The target is a STAS domain-containing protein from Marinobacter.

Target sequence: MSNSRPVVNLEGSVLSVVGKVDANSVLELRKQGEKLVSGAQGSLTVDLTRLQTAHSAVLSMLMCWQRMAQSKQLALSFEGASERLQSLAALSNLDAHLPGFSAHS

Starting minibinder sequence: SEEIKKAVEEIFEILKKHPSKEVITALLQAQAQANPGPQSLLKALVKKLGKVMPIKEAKEILKILSPFDEEEIRNIIILLIDKHEEAIEEAEN

Modelled complex:
């Protein structure tokens, strides 16, 4: 069976994004992630290691989650962004808005 | 919604006259820098888009967006970024 449908999951303090995000799914994932962030009790790590898409629309979605976190005075840190997604963020000068996107370990 | 889809198509007709990554950058930066509220977002959009297209076109985009609330505008922006990036990739064939 195909598991190509993307999902966002919160387990503990880790918000994971899994799969390929496209125009049909990105708006729903934006809303779902914002809901999870708005309900969080503390700062979260956004785990992008299983995200299979490197589109600028994904960056827009992540910034919406970051904005929600800021409104709740919670910190988000982003981990596991692909090299291509990191390059897209850097080209748009978004590193300061997506903490951890270009951080080395 | 059909209203959001219509707005995306109308704005894309304007955006496709400017097939550059700089338009995508402008849309992303406006989202990142806007204070809460639809008016702050619209002001940021016109400011950033005015740097990459004639100001008359940037203001027309604002006019198309003005009946929507902030959540709807952000949805429209996400879809425009996706659509414009796809169009740039196709043009590179």
């Amino acid at each position: 069976m195909s598991n190509s449908r993307p999902v966002v999951n919160l387990e503990g303090s880790v918000l994971s994004v899994v799969g390929k995000v496209d125009a049909n799914s990105v708006l729903e994932l934006r809303k779902q992630g914002e809901k999870l962030v708005s309900g969080a009790q503390g700062s979260l790590t956004v785990d992008l290691t299983r995200l299979q898409t490197a589109h600028s629309a994904v960056l827009s979605m992540l910034m919406c989650w970051q904005r929600m976190a800021q409104s709740k005075q919670l910190a988000l840190s982003f981990e596991g962004a692909s090299e291509r997604l990191q390059s897209l963020a850097a080209l748009s000068n978004l590193d300061a808005h997506l903490p951890g996107f270009s951080a080395h370990s | 919604s059909e209203e959001i889809k219509k707005a995306v198509e109308e704005i894309f007709e304007i955006l496709k006259k400017h097939p550059s990554k700089e338009v995508i950058t402008a849309l992303l930066q406006a989202q990142a820098q806007a204070n809460p509220g639809p008016q702050s977002l619209l002001k940021a959009l016109v400011k950033k888009l005015g740097k990459v297209m004639p100001i008359k076109e940037a203001k027309e985009i604002l006019k198309i967006l003005s009946p929507f609330d902030e959540e709807e505008i952000r949805n429209i922006i996400i879809l425009l970024i996706d659509k414009h990036e796809e169009a740039i990739e196709e043009a590179e064939n």

All structures and binding effects described here were predicted by computation, and none was measured.

The first variant carried P36T, in a binder loop where the proline only grazed target R67. The predicted effect was neutral, and the starting design remained the reference. Threonine made the same marginal contact, suggesting that little depended on it.

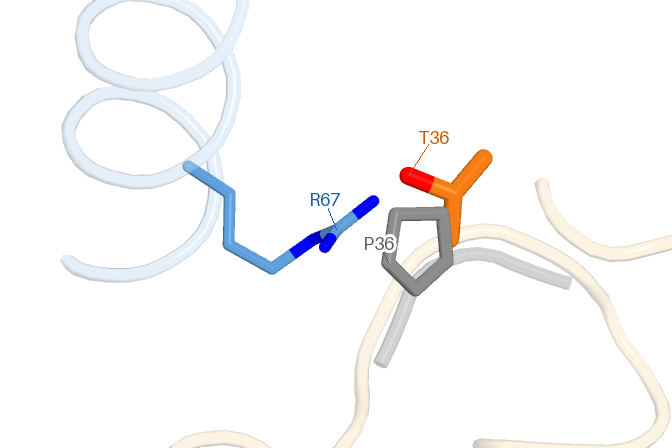
P36T beside target R67, with the old side chain gray, the new one orange and target residues blue. Each close-up shows one of several predicted models, with close polar atoms joined by dashes; some don't hold up in repeat predictions, and the text doesn't count them.

E71S, in binder helix 5, replaced a glutamate that formed a salt bridge with target R30. The mutation was expected to help, and this variant became the reference. Serine hydrogen-bonded to R30 through both side chain and backbone, while binder R74 gained contact with target R30 and C64, and binder I78 with target A57. A shorter side chain may have let the helix settle more closely.

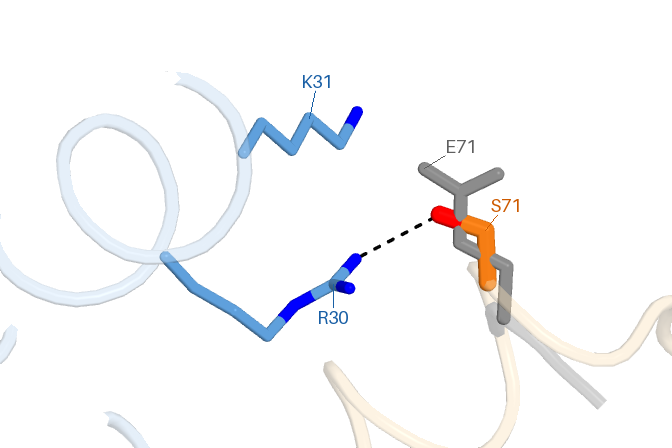
E71S with target R30 and K31.

Further along helix 5, D82Y replaced an aspartate that scarcely reached target A23 and A57. The predicted effect was strongly positive, and the mutation was carried forward. Tyrosine lay against target D22, A23, H55 and A57, and contacts from binder helix 2 to target S60 and M63 increased. The ring probably filled space that aspartate had left open.

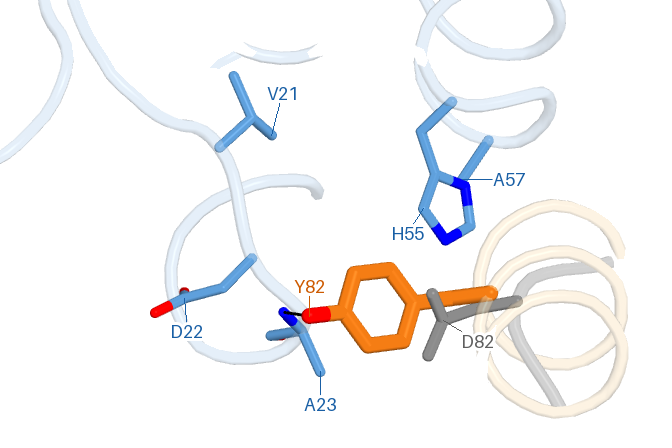
D82Y with target V21, D22, A23, H55 and A57.

K21R changed a helix 2 lysine that had no lasting contact with the target. It was expected to help greatly and joined E71S and D82Y in the reference. Arginine only brushed target S56, L88 and L91, too lightly to explain the gain. The benefit may have been indirect, since hydrogen bonds appeared from binder T25, Q29 and E85 to target S92, the N93 backbone and H55, respectively, although contacts with target M63 were lost.

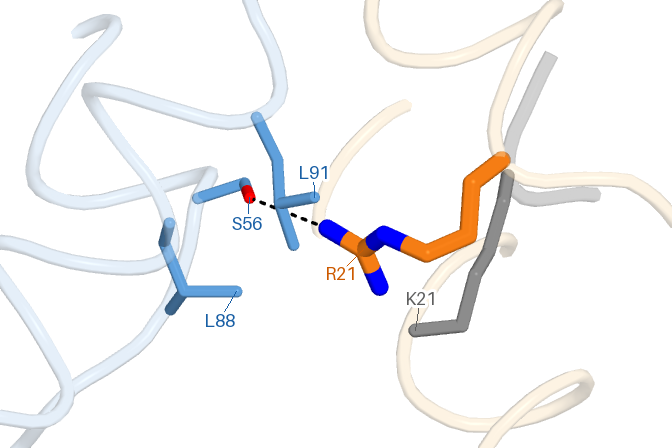
K21R with target S56, L88 and L91.

Y82S removed the binder ring that rested on target D22, A23, H55 and A57. Its predicted effect was negative, so tyrosine stayed. Serine kept only a faint contact with A57, and binder E86 lost its hydrogen bond to target H55. The small side chain apparently could not cover this patch.

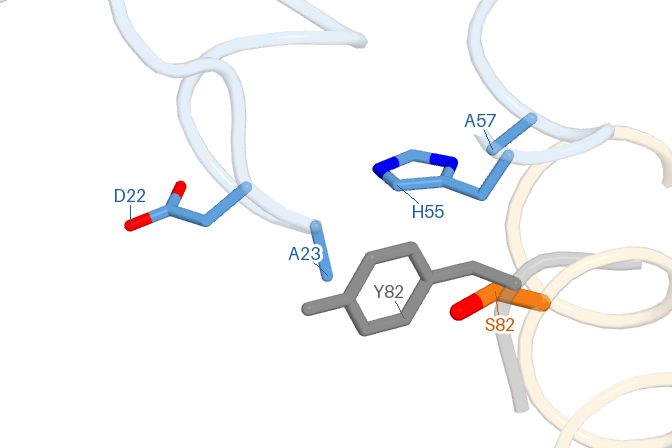
Y82S with target D22, A23, H55 and A57.

Y82W put a larger ring on the patch occupied by the same tyrosine. This was expected to hurt and was not kept. Tryptophan retained the tyrosine's partners and also reached target V21 and V26, but binder E85 and E86 lost their hydrogen bonds to target H55, and E85 its bond to the target S56 backbone. The added bulk may have disturbed these neighboring polar contacts.

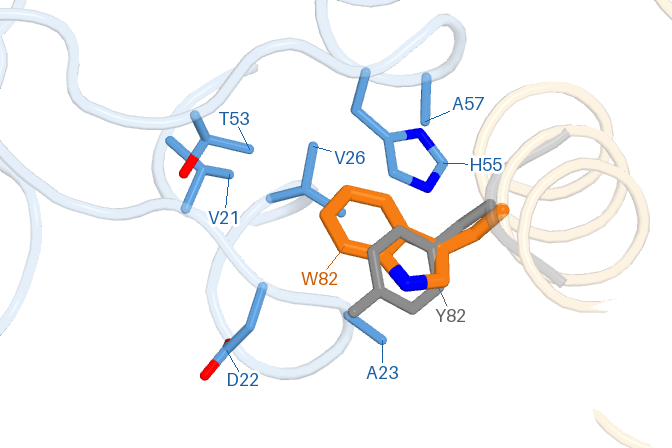
Y82W with target V21, D22, A23, V26, T53, H55 and A57.

N35S altered a binder loop residue at the fringe of target R67. Predicted binding was essentially unchanged, and the reference stood. Serine stayed just as peripheral, which probably explains the tolerance.

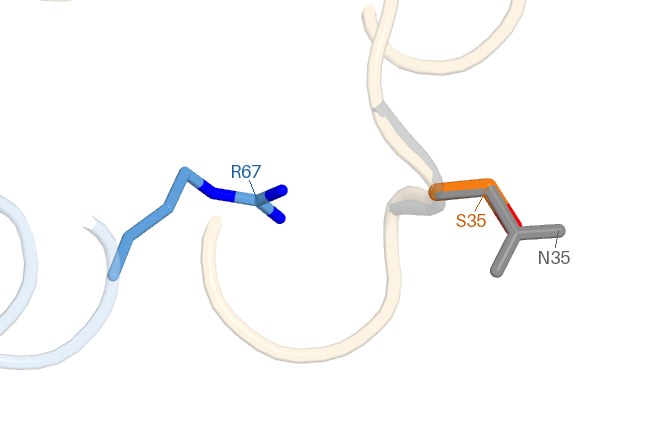
N35S with target R67.

In helix 5, R74N replaced an arginine that leaned on target C64 and R67, close to the positive charge of the latter. The mutation was expected neither to help nor to hurt and was set aside. Asparagine kept only the C64 contact, so relief from repulsion may have been offset by lost packing.

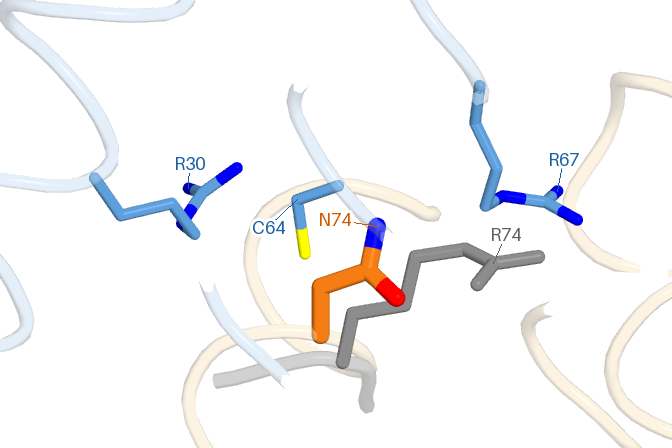
R74N with target R30, C64 and R67.

R74D reversed the charge of that same arginine beside target C64 and R67. The predicted effect was neutral, leaving the reference in place. Aspartate touched C64 and formed a salt bridge with R67, but also came near the acidic target E34. With both charges nearby, this site seemed to offer no clear advantage to a positive, neutral or negative side chain.

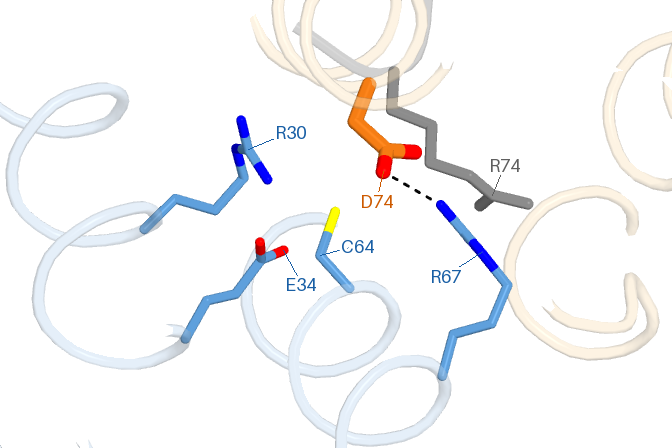
R74D with target R30, E34, C64 and R67.

Y82L substituted a branched aliphatic side chain for the binder tyrosine covering target D22, A23, H55 and A57. The predicted effect was strongly negative, and tyrosine was retained. Leucine reached only A23 and A57. Binder E85 and E86 lost their hydrogen bonds to target H55, and binder E89 its salt bridge to target R84. Hydrophobicity alone therefore appeared insufficient here.

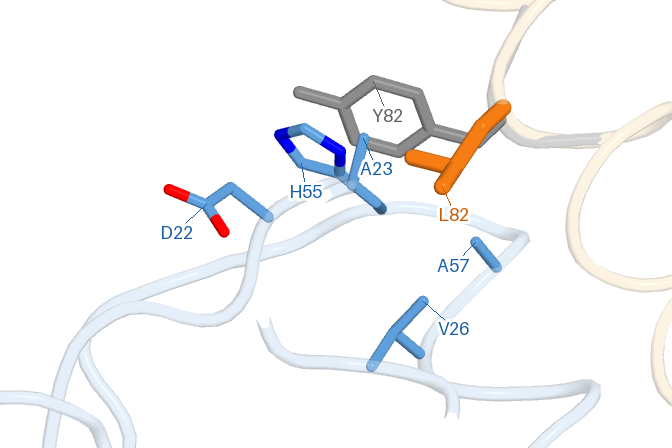
Y82L with target D22, A23, V26, H55 and A57.

S71D placed an acid where the binder serine hydrogen-bonded to target R30. No appreciable change in binding was predicted, so serine stayed. Aspartate preserved the backbone bond and formed salt bridges with target R30 and K31, perhaps offset by its nearness to target E34. Since aspartate matched serine, the original glutamate's drawback was more likely its length than its charge.

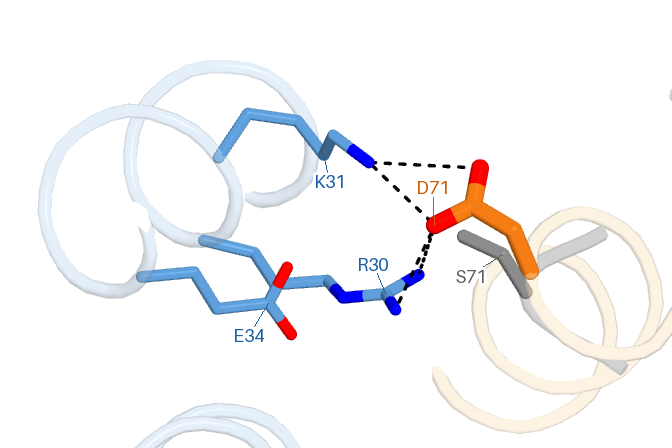
S71D with target R30, K31 and E34.

E85K reversed the charge of a helix 5 glutamate that lay against target H55 and S56 and hydrogen-bonded to both, including the S56 backbone. The mutation was expected to hurt and was dropped. Lysine still touched H55 but made none of those bonds, and it approached target R84, which lost its salt bridge with binder E89. Lost bonds and an unsuitable charge could both have contributed.

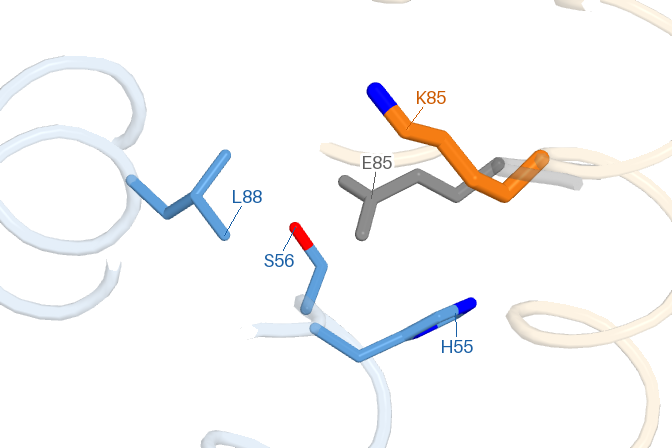
E85K with target H55, S56 and L88.

In helix 2, T25S removed a methyl group from a threonine that touched and hydrogen-bonded to target S92. The reference was kept, as the predicted effect was negligible. Serine preserved both interactions, suggesting that the methyl group was dispensable.

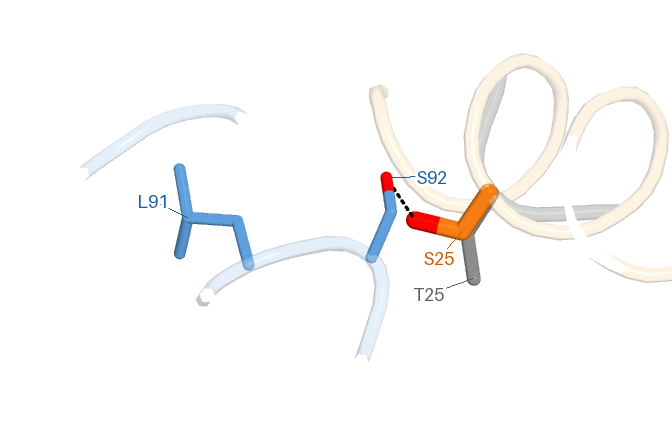
T25S with target L91 and S92.

N75I replaced a helix 5 asparagine that rested against target L27 and hydrogen-bonded to target R30. It was expected to hurt considerably, and asparagine remained. Isoleucine contacted both residues but could not supply the hydrogen bond. Binder S71 also lost both its bonds to R30, and binder E85 its bond to target H55. A nonpolar neighbor probably left the charged end of R30 short of partners.

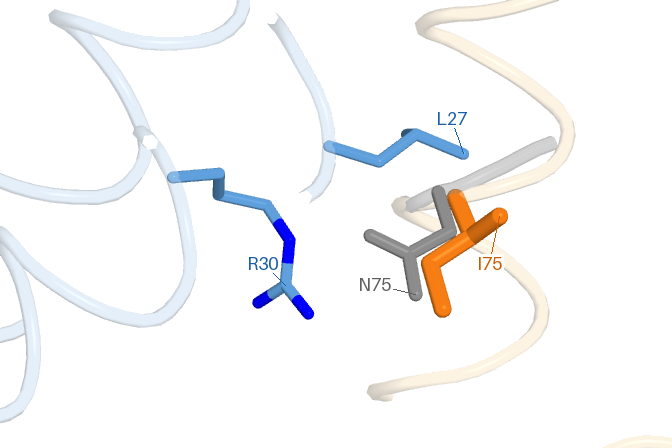
N75I with target L27 and R30.

E85N exchanged the binder glutamate bonded to target H55 and S56 for a shorter, neutral amide. A large negative effect was predicted, and the variant was not adopted. Asparagine kept the same local interactions, so these did not explain the result. Elsewhere, binder Q29 lost its bond to the target N93 backbone, and binder I78 its contact with target S60, possibly because the shorter reach shifted the binder.

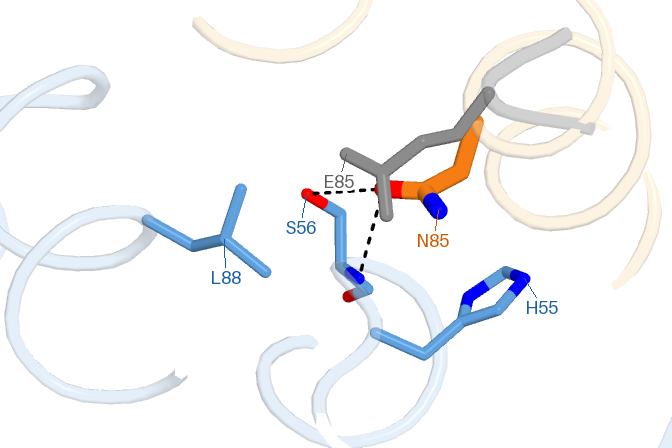
E85N with target H55, S56 and L88.

Y82N put a small amide in place of the binder ring spanning target D22, A23, H55 and A57. The predicted effect was negative, and the reference held. Asparagine only skimmed A23 and A57, again suggesting a need for the ring's broad surface.

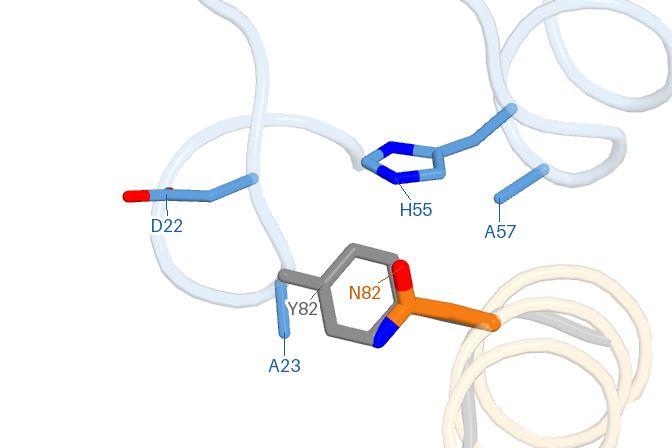
Y82N with target D22, A23, H55 and A57.

I81V trimmed a helix 5 isoleucine seated against target S56 and A57. It was expected to make little difference and was not carried forward. Valine reached both residues, so the extra carbon seemed unnecessary.

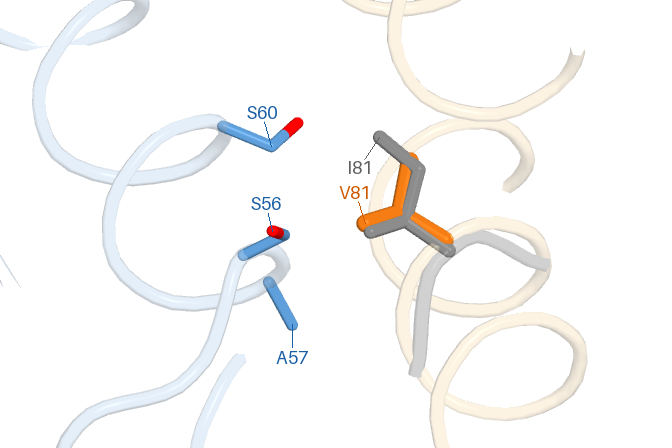
I81V with target S56, A57 and S60.

The best design overall combined K21R, E71S and D82Y. It was predicted to bind far better than the starting design, and its interface was modelled with confidence.

Final sequence: SEEIKKAVEEIFEILKKHPSREVITALLQAQAQANPGPQSLLKALVKKLGKVMPIKEAKEILKILSPFDESEIRNIIILLIYKHEEAIEEAEN

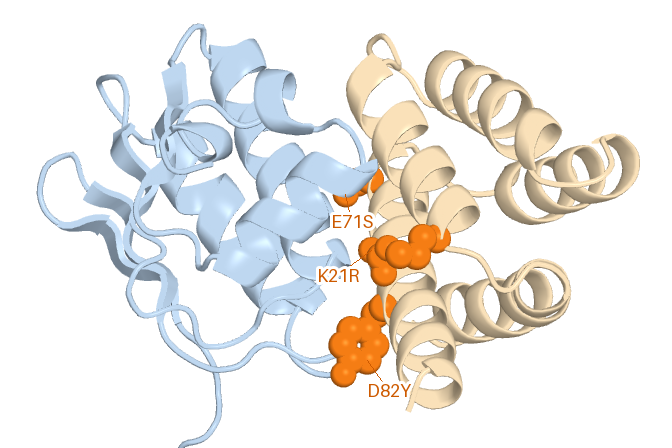
The whole final complex, with the target pale blue, the binder pale orange and the side chains that differ from the start as orange spheres.

Taken together, the predictions favored a binder that engaged this target through helices 2 and 5, with the most sensitive of the tested contacts on helix 5. They favored tyrosine at binder position 82, covering target D22, A23, H55 and A57, and glutamate at 85, bonded to target H55 and S56. Around target R30 they favored polar partners: asparagine at binder position 75 and a short serine or aspartate at 71. On helix 2, arginine was much preferred to lysine at 21, although its own contacts did not show why. Binder L28, I78 and L79 supplied hydrophobic packing in the model but were never varied, while positions 25, 35, 36, 74 and 81 tolerated the mutations tried. The choices to avoid, by these predictions, were a small polar residue, leucine or tryptophan at 82, lysine or asparagine at 85, isoleucine at 75 and glutamate at 71.